Student: How does a small binder cover a patch of leucines that is ringed by charged side chains? That is the problem at this site on a bacterial DUF3368 domain-containing protein.

The target sequence is: MVVVFDSSPWIFLSKLGLIEQAIGLFDKVFLPSSVEDEIFVRRDEAFDALRKLQTTQRIEVVSAKSSRLVNALGRRLGRGESEAIVIALEKDADVVVLDDHTARSEAMRLGLQVKGTLGIIRRLKELGEFEGDLRELYGRLREIGFRVKEKLFWQIFSE

The starting minibinder, 63 residues long, is: QEFPEEFKYLFYLAKLIKSESAIILMLVFIIEFEKNGKFSKSEMKIFEKLLKYFQEEDEKDNQ

Co-folded model of the target and the binder:
């Protein structure tokens, strides 16, 4: 299973200490070079995780081959999101991980399978890779700046 | 100049589906084909992938 990550899910999963488990869900992870650039300026958990995990064969930092398509989408979306979508199309990725509502909606309309940070965490919980208390998780998400309506949070984790 | 008929059809499908990103990408494809007469290998792959996806979505809507 091949995935492309945008910066937001990488950053938040790193801050939650779940990025290694999240990468374990996939056989190959592509990180857009523009996303790497965003992470490099942070000097935080996301940067540390990238440095550590980039030495594995599972993670590859790539640039989209078509800068024209990235630039065209960049008029509506962020640079990292636009490059993630183009790379997902170029690489036939099985999943693209995006948190922004507009970026997720447009990726789905292009036929891409989309997950968010919370969708990754839900999958980890289903596999027993995340066993934390959900109320505590919601509090941590707010503390680290991940915005989600509480009703939607509980809907994602209810079965 | 391998895809003149596919351009018309794909542009029609993109308008019908009302995907803003699809329309933007199709305009880029049309402009580059008019300038160069061809796509890059990577862009051709994306074009064919989108054409197949939109054809499938159009067929679902006709049920």

Tutor: It has to bury the greasy surface without leaving nearby charges short of partners. Every structure and binding effect here is computed from modelled interfaces, not measured.

The binder starts with two helices against the site. Its second helix lays Leu25 on target Leu69, Leu73 and Leu110, while Glu20 and Glu32 pair with target Arg76 and Arg68, respectively. Its third helix adds packing from Ile46, Leu50 and Tyr53, and its Glu43 also pairs with Arg68.

Student: Real talk, is p.Ser19Asp/p.Glu32Leu bad news for binding?

Tutor: Yes, predicted binding suffers badly. Binder Ser19, in a loop, originally rests against target Arg109, and Glu32 forms a salt bridge with target Arg68. Leucine cannot keep that bridge, but the mutant has no reliable placement on the target, and neither change can be singled out. The starting design stays.

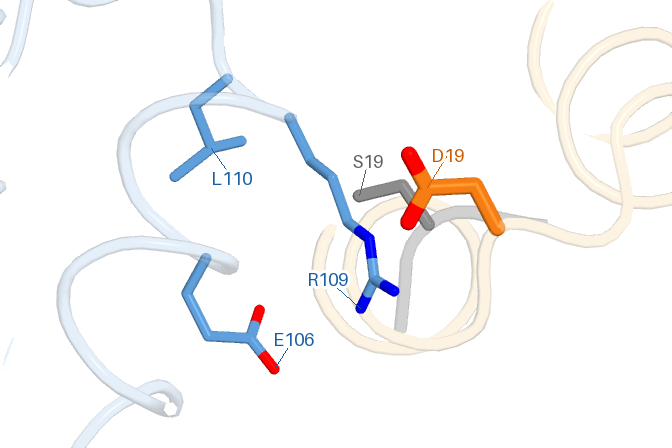
The p.Ser19Asp change is shown with the old side chain in gray, the new one in orange, and target Glu106, Arg109 and Leu110 in blue. Each close-up shows one of several predicted models, with close polar atoms joined by dashes; the text goes by what most predictions agree on, which may be fewer bonds.

Student: Does p.Glu20Arg/p.Phe29Trp make this a better or a worse binder?

Tutor: A far worse binder, by prediction. On the second helix, arginine puts a positive charge where Glu20 pairs with target Arg76, and tryptophan adds bulk where Phe29 meets target Leu69. Repulsion and crowding are both plausible, though there is no trustworthy bound structure to tell them apart. Neither change is kept.

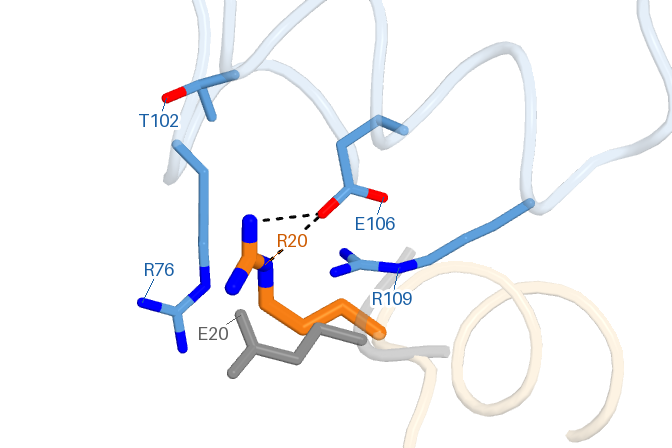
The p.Glu20Arg change is shown with target Arg76, Thr102, Glu106 and Arg109.

Student: Will p.Val28Ala let the binder engage the target more strongly?

Tutor: Yes, more strongly in the model. Valine on the second helix lies against target Arg68 and Leu69. Alanine trades that packing for a backbone hydrogen bond to Arg68, and binder Glu43 gains contact with Leu69. The smaller side chain may let the helices settle more comfortably. This becomes the best design so far.

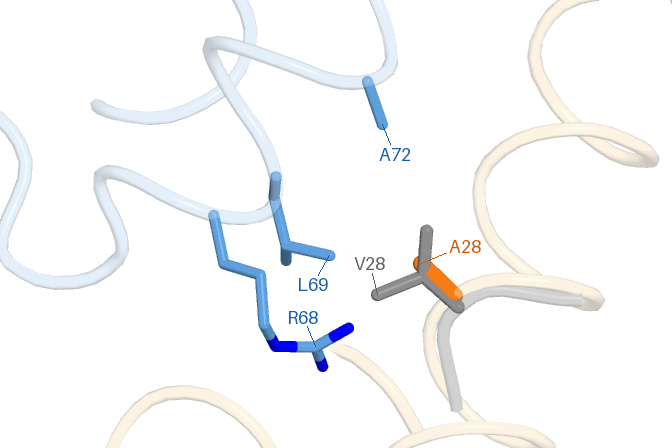
The p.Val28Ala change appears beside target Arg68, Leu69 and Ala72.

Student: Is p.Glu20Phe/p.Glu32Leu/p.Phe54Leu bad news for binding?

Tutor: Yes, binding is expected to suffer greatly. Hydrophobic side chains replace the glutamates that pair with target Arg76 and Arg68, while binder Phe54, on the third helix, only grazes target Arg109 and Leu110 beforehand. Lost charge pairing is a reasonable suspicion, but the mutant cannot be placed with confidence. All three changes are dropped.

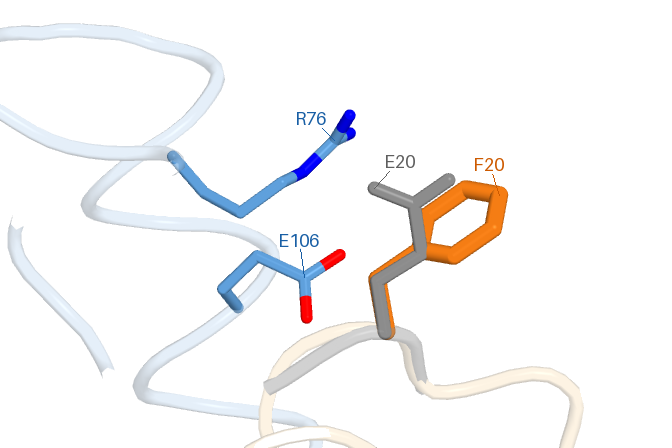
The p.Glu20Phe change is drawn with target Arg76 and Glu106.

Student: Does p.Tyr53Phe give a better or a worse binder?

Tutor: Neither; predicted binding stays comparable. Both rings sit on the third helix against target Leu110 and Gly111, which suggests that the tyrosine hydroxyl adds little there. The best design so far is unchanged.

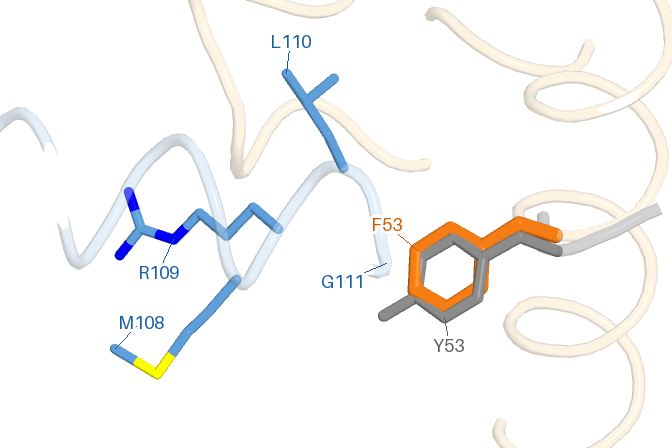
The p.Tyr53Phe change is shown with target Met108, Arg109, Leu110 and Gly111.

Student: Will p.Glu20Lys/p.Glu43Gln let it engage more strongly?

Tutor: No, the prediction is much weaker engagement. Lysine reverses the charge facing target Arg76. Binder Glu43 hydrogen-bonds to target Ser66, touches Leu69 and pairs with Arg68, and glutamine keeps its shape but loses its charge. Two salt bridges are thus at stake together, and no dependable arrangement emerges. The pair is set aside.

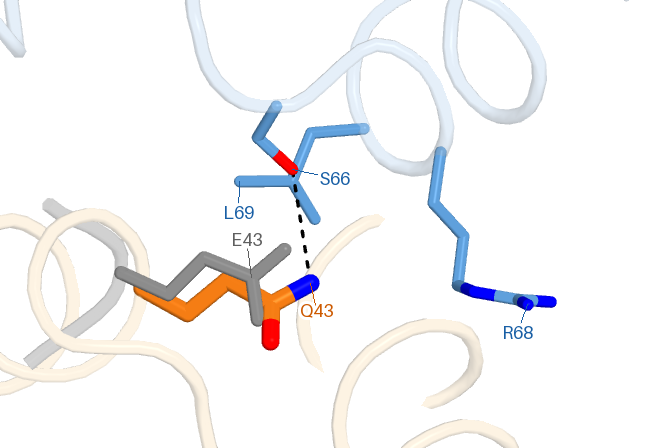
The p.Glu43Gln change appears with target Ser66, Arg68 and Leu69.

Student: Is p.Ser21Ala bad news?

Tutor: No, good news: computed binding rises. Serine on the second helix hydrogen-bonds to target Glu106 through both side chain and backbone. Alanine keeps the backbone bond and the packing against Glu106 and Leu110, although binder Glu20 now lies near the like charge of Glu106. Perhaps the hydroxyl's bond does not repay the cost of taking it out of water. Ala21 is carried forward with Ala28.

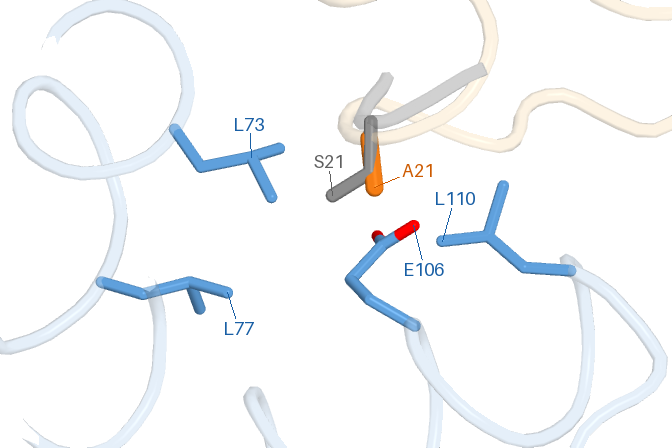
The p.Ser21Ala change is shown among target Leu73, Leu77, Glu106 and Leu110.

Student: How would you assess p.Lys18Gly, better or worse?

Tutor: Far worse in the prediction. Binder Lys18 sits in a loop and makes a backbone hydrogen bond to target Arg109. Glycine could make that bond too, so the contact alone does not explain why the mutant lacks a convincing bound position. Its flexibility may loosen the loop. Lysine stays.

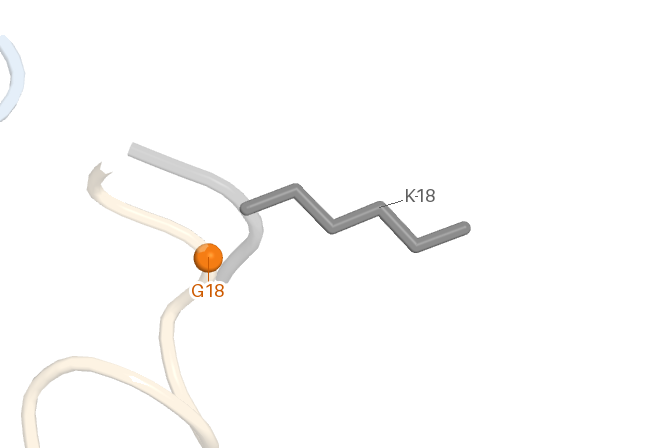
The p.Lys18Gly change is shown with no target residue close enough to be drawn.

Student: Will p.Leu25Val/p.Glu32Asp make it hold the target more strongly?

Tutor: No, far less strongly, as modelled. Binder Leu25 reaches target Leu69, Leu73 and Leu110, whereas the shorter valine reaches only Leu69. Aspartate retains the bridge to target Arg68. Elsewhere, binder Ser19 and Glu20 lose hydrogen bonds to target Glu106, Ser19 gains one to the backbone of Arg109, and binder Ala28 and Ile31 come against Arg68. Poorer coverage of the leucine patch is a likely cause, though the changes are not separated. Neither is kept.

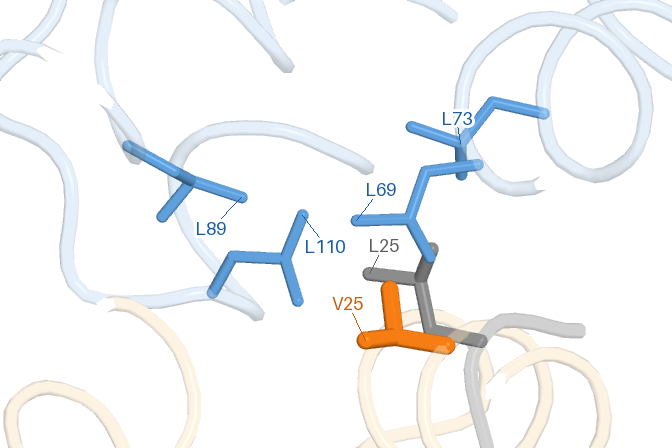
The p.Leu25Val change is drawn with target Leu69, Leu73, Leu89 and Leu110.

Student: Is p.Glu20Lys on its own bad news for binding?

Tutor: Yes, predicted binding suffers. Lysine touches target Arg76 and keeps the backbone bond to Glu106, but the salt bridge gives way to two neighboring positive charges. Binder Ser19 also loses its bond to Glu106. Pairing with Arg76 seems to outweigh the drawback of having an acid near Glu106, so Glu20 stays.

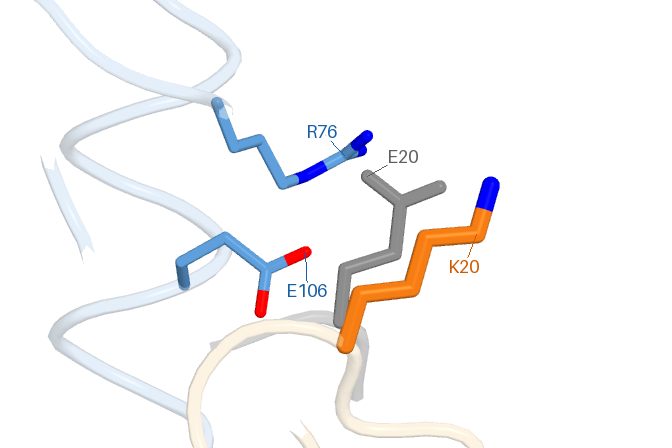
The p.Glu20Lys change appears beside target Arg76 and Glu106.

Student: Does p.Glu43Gly turn it into a better or a worse binder?

Tutor: A much worse binder is predicted, with no reliable fit to the target. Glycine removes the side chain that meets target Ser66, Arg68 and Leu69, and it may also destabilize the third helix. The glutamate is retained.

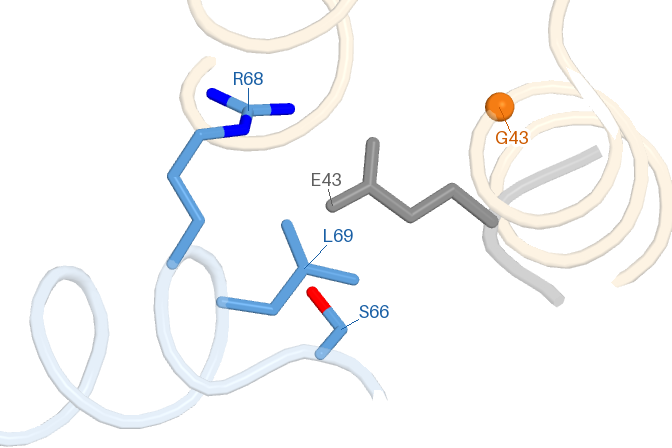
The p.Glu43Gly mutant is laid onto the earlier design's pose, with target Ser66, Arg68 and Leu69.

Student: Will p.Phe39Leu/p.Tyr53Phe let it engage more strongly?

Tutor: Yes, more strongly, according to the model. Binder position 39 is in a loop and has no lasting target contact with either side chain. Phe53 meets target Leu110 and Gly111 just as tyrosine does, and binder Ile46 loses contact with Leu69. These contacts do not explain the gain. The earlier neutral result for p.Tyr53Phe hints at an indirect effect of Leu39, but that was in a slightly different design. Both changes are carried forward.

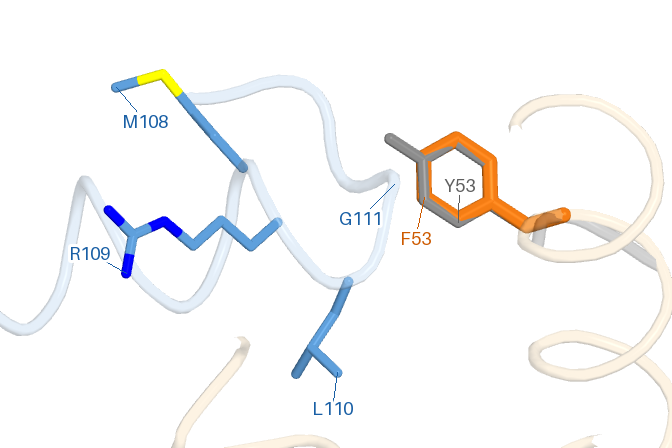
The p.Tyr53Phe change is drawn beside target Met108, Arg109, Leu110 and Gly111.

Student: Is p.Ser42Ala bad news?

Tutor: No, it's neutral news for predicted binding. Alanine on the third helix still rests against target Lys65 but gives up serine's hydrogen bond to Glu90. That bond apparently brings little net benefit, perhaps because water competes for it. The best design so far keeps serine.

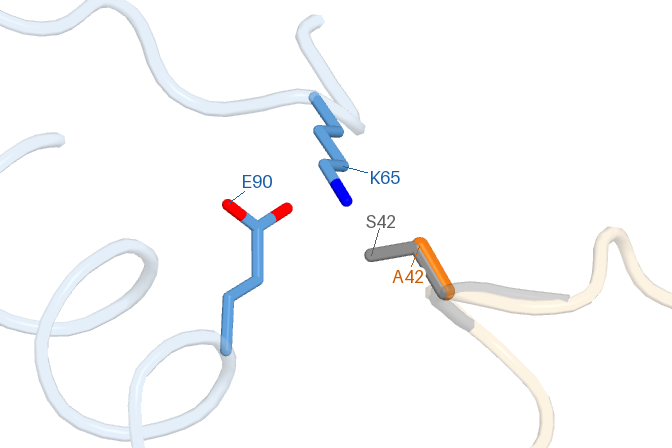
The p.Ser42Ala change is shown with target Lys65 and Glu90.

Student: And is the binder better or worse with p.Glu43Val?

Tutor: Far worse, as computed. Valine only brushes target Ser66 and Leu69, with no hydrogen bond or salt bridge. Binder Ala28 and Glu32 also lose their links to target Arg68. Together with the glycine result, this suggests that Glu43 helps organize this whole edge of the interface. It stays.

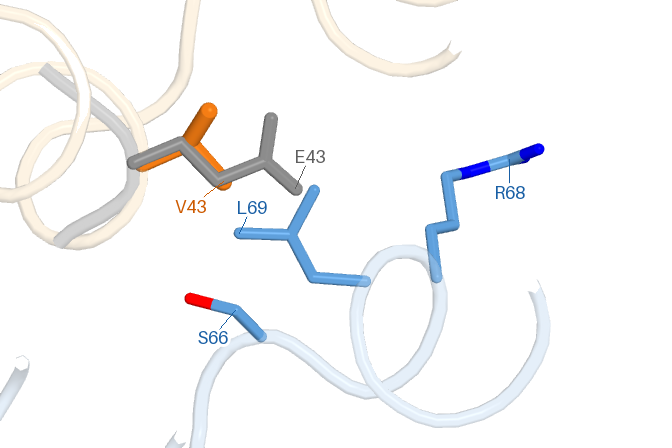
The p.Glu43Val change appears with target Ser66, Arg68 and Leu69.

Student: Will p.Ile24Leu/p.Ile31Ala/p.Lys45His let it engage more strongly?

Tutor: Yes, stronger engagement is predicted. On the second helix, Leu24 keeps contact with target Ala72 and exchanges Leu73 and Arg76 for Arg75. Ala31 skims target Arg68, where isoleucine has no consistent contact. On the third helix, Lys45 bonds to the backbone of target Glu90 and pairs with Asp92, whereas histidine lies against Glu90 and hydrogen-bonds to Asp92.

Binder Ala28 also swaps its bond to Arg68 for packing, Ser42 settles against Glu90, and Ile46 regains Leu69. The overall fit may be closer, but no single change can take the credit. All three are kept.

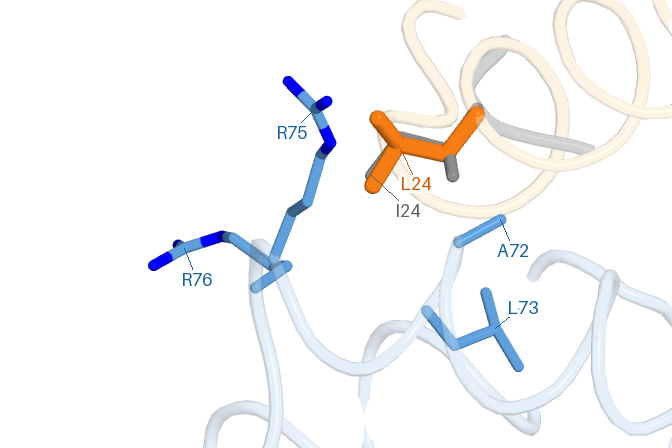
The p.Ile24Leu change is shown with target Ala72, Leu73, Arg75 and Arg76.

Student: Is p.Lys35Glu/p.Ser40Thr bad news for binding?

Tutor: No, good news: modelled binding rises. Lys35 on the second helix holds a positive charge near target Arg68, and glutamate turns that encounter into a salt bridge. Binder position 40, in a loop, has no persistent target contact before or after. The charge reversal is the likelier explanation, although it is not tested alone. Both changes are kept.

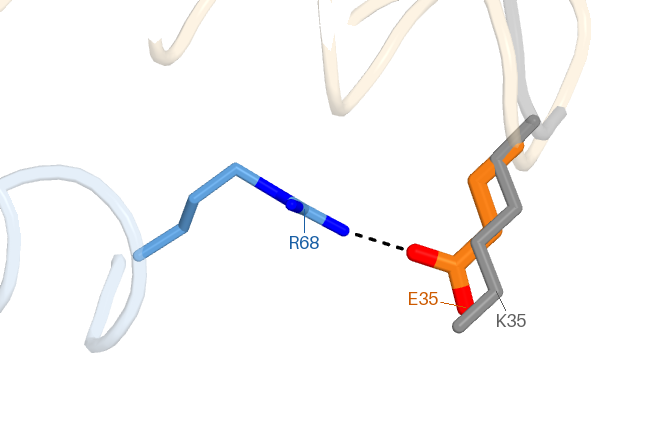
The p.Lys35Glu change is drawn with target Arg68.

Student: Which design comes out best overall?

Tutor: The one carrying p.Ser21Ala/p.Ile24Leu/p.Val28Ala/p.Ile31Ala/p.Lys35Glu/p.Phe39Leu/p.Ser40Thr/p.Lys45His/p.Tyr53Phe. It is predicted to bind far better than the start, and its interface is modelled with confidence.

Its sequence is: QEFPEEFKYLFYLAKLIKSEAAILLMLAFIAEFEENGKLTKSEMHIFEKLLKFFQEEDEKDNQ

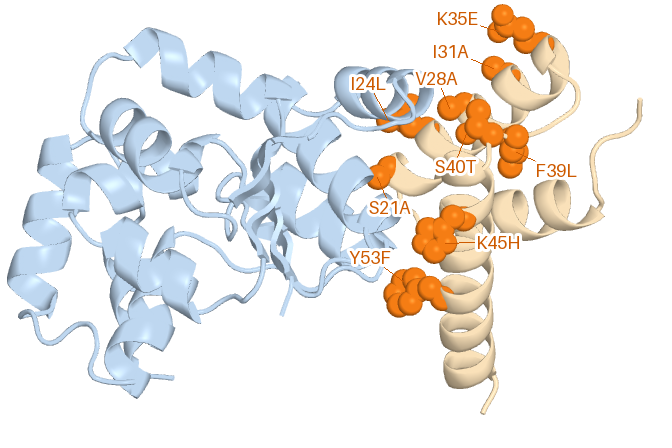
The whole final complex has the target in pale blue and the binder in pale orange, with side chains that differ from the start as orange spheres.

Student: So what does this target want from a binder?

Tutor: The predictions favor a hydrophobic center with matched charges around it. Binder Leu25 spans target Leu69, Leu73 and Leu110, and Phe29, Ile46, Leu50 and an aromatic ring at 53 extend the coverage. Alanine is favored over serine at binder position 21 and over valine at 28.

At the rim, they favor acids facing the target's arginines: Glu20 for Arg76, and Glu32 and Glu35 for Arg68. Binder Glu43 holds target Ser66 and Leu69, although its own bridge to Arg68 is absent from the final model. Binder His45 and Lys49 supply partners for target Asp92.

They argue against a positive charge at binder position 20, replacing Glu43, and glycine at loop position 18. Less directly, because the evidence comes from combined changes, they also discourage shortening Leu25 or making Glu32 hydrophobic.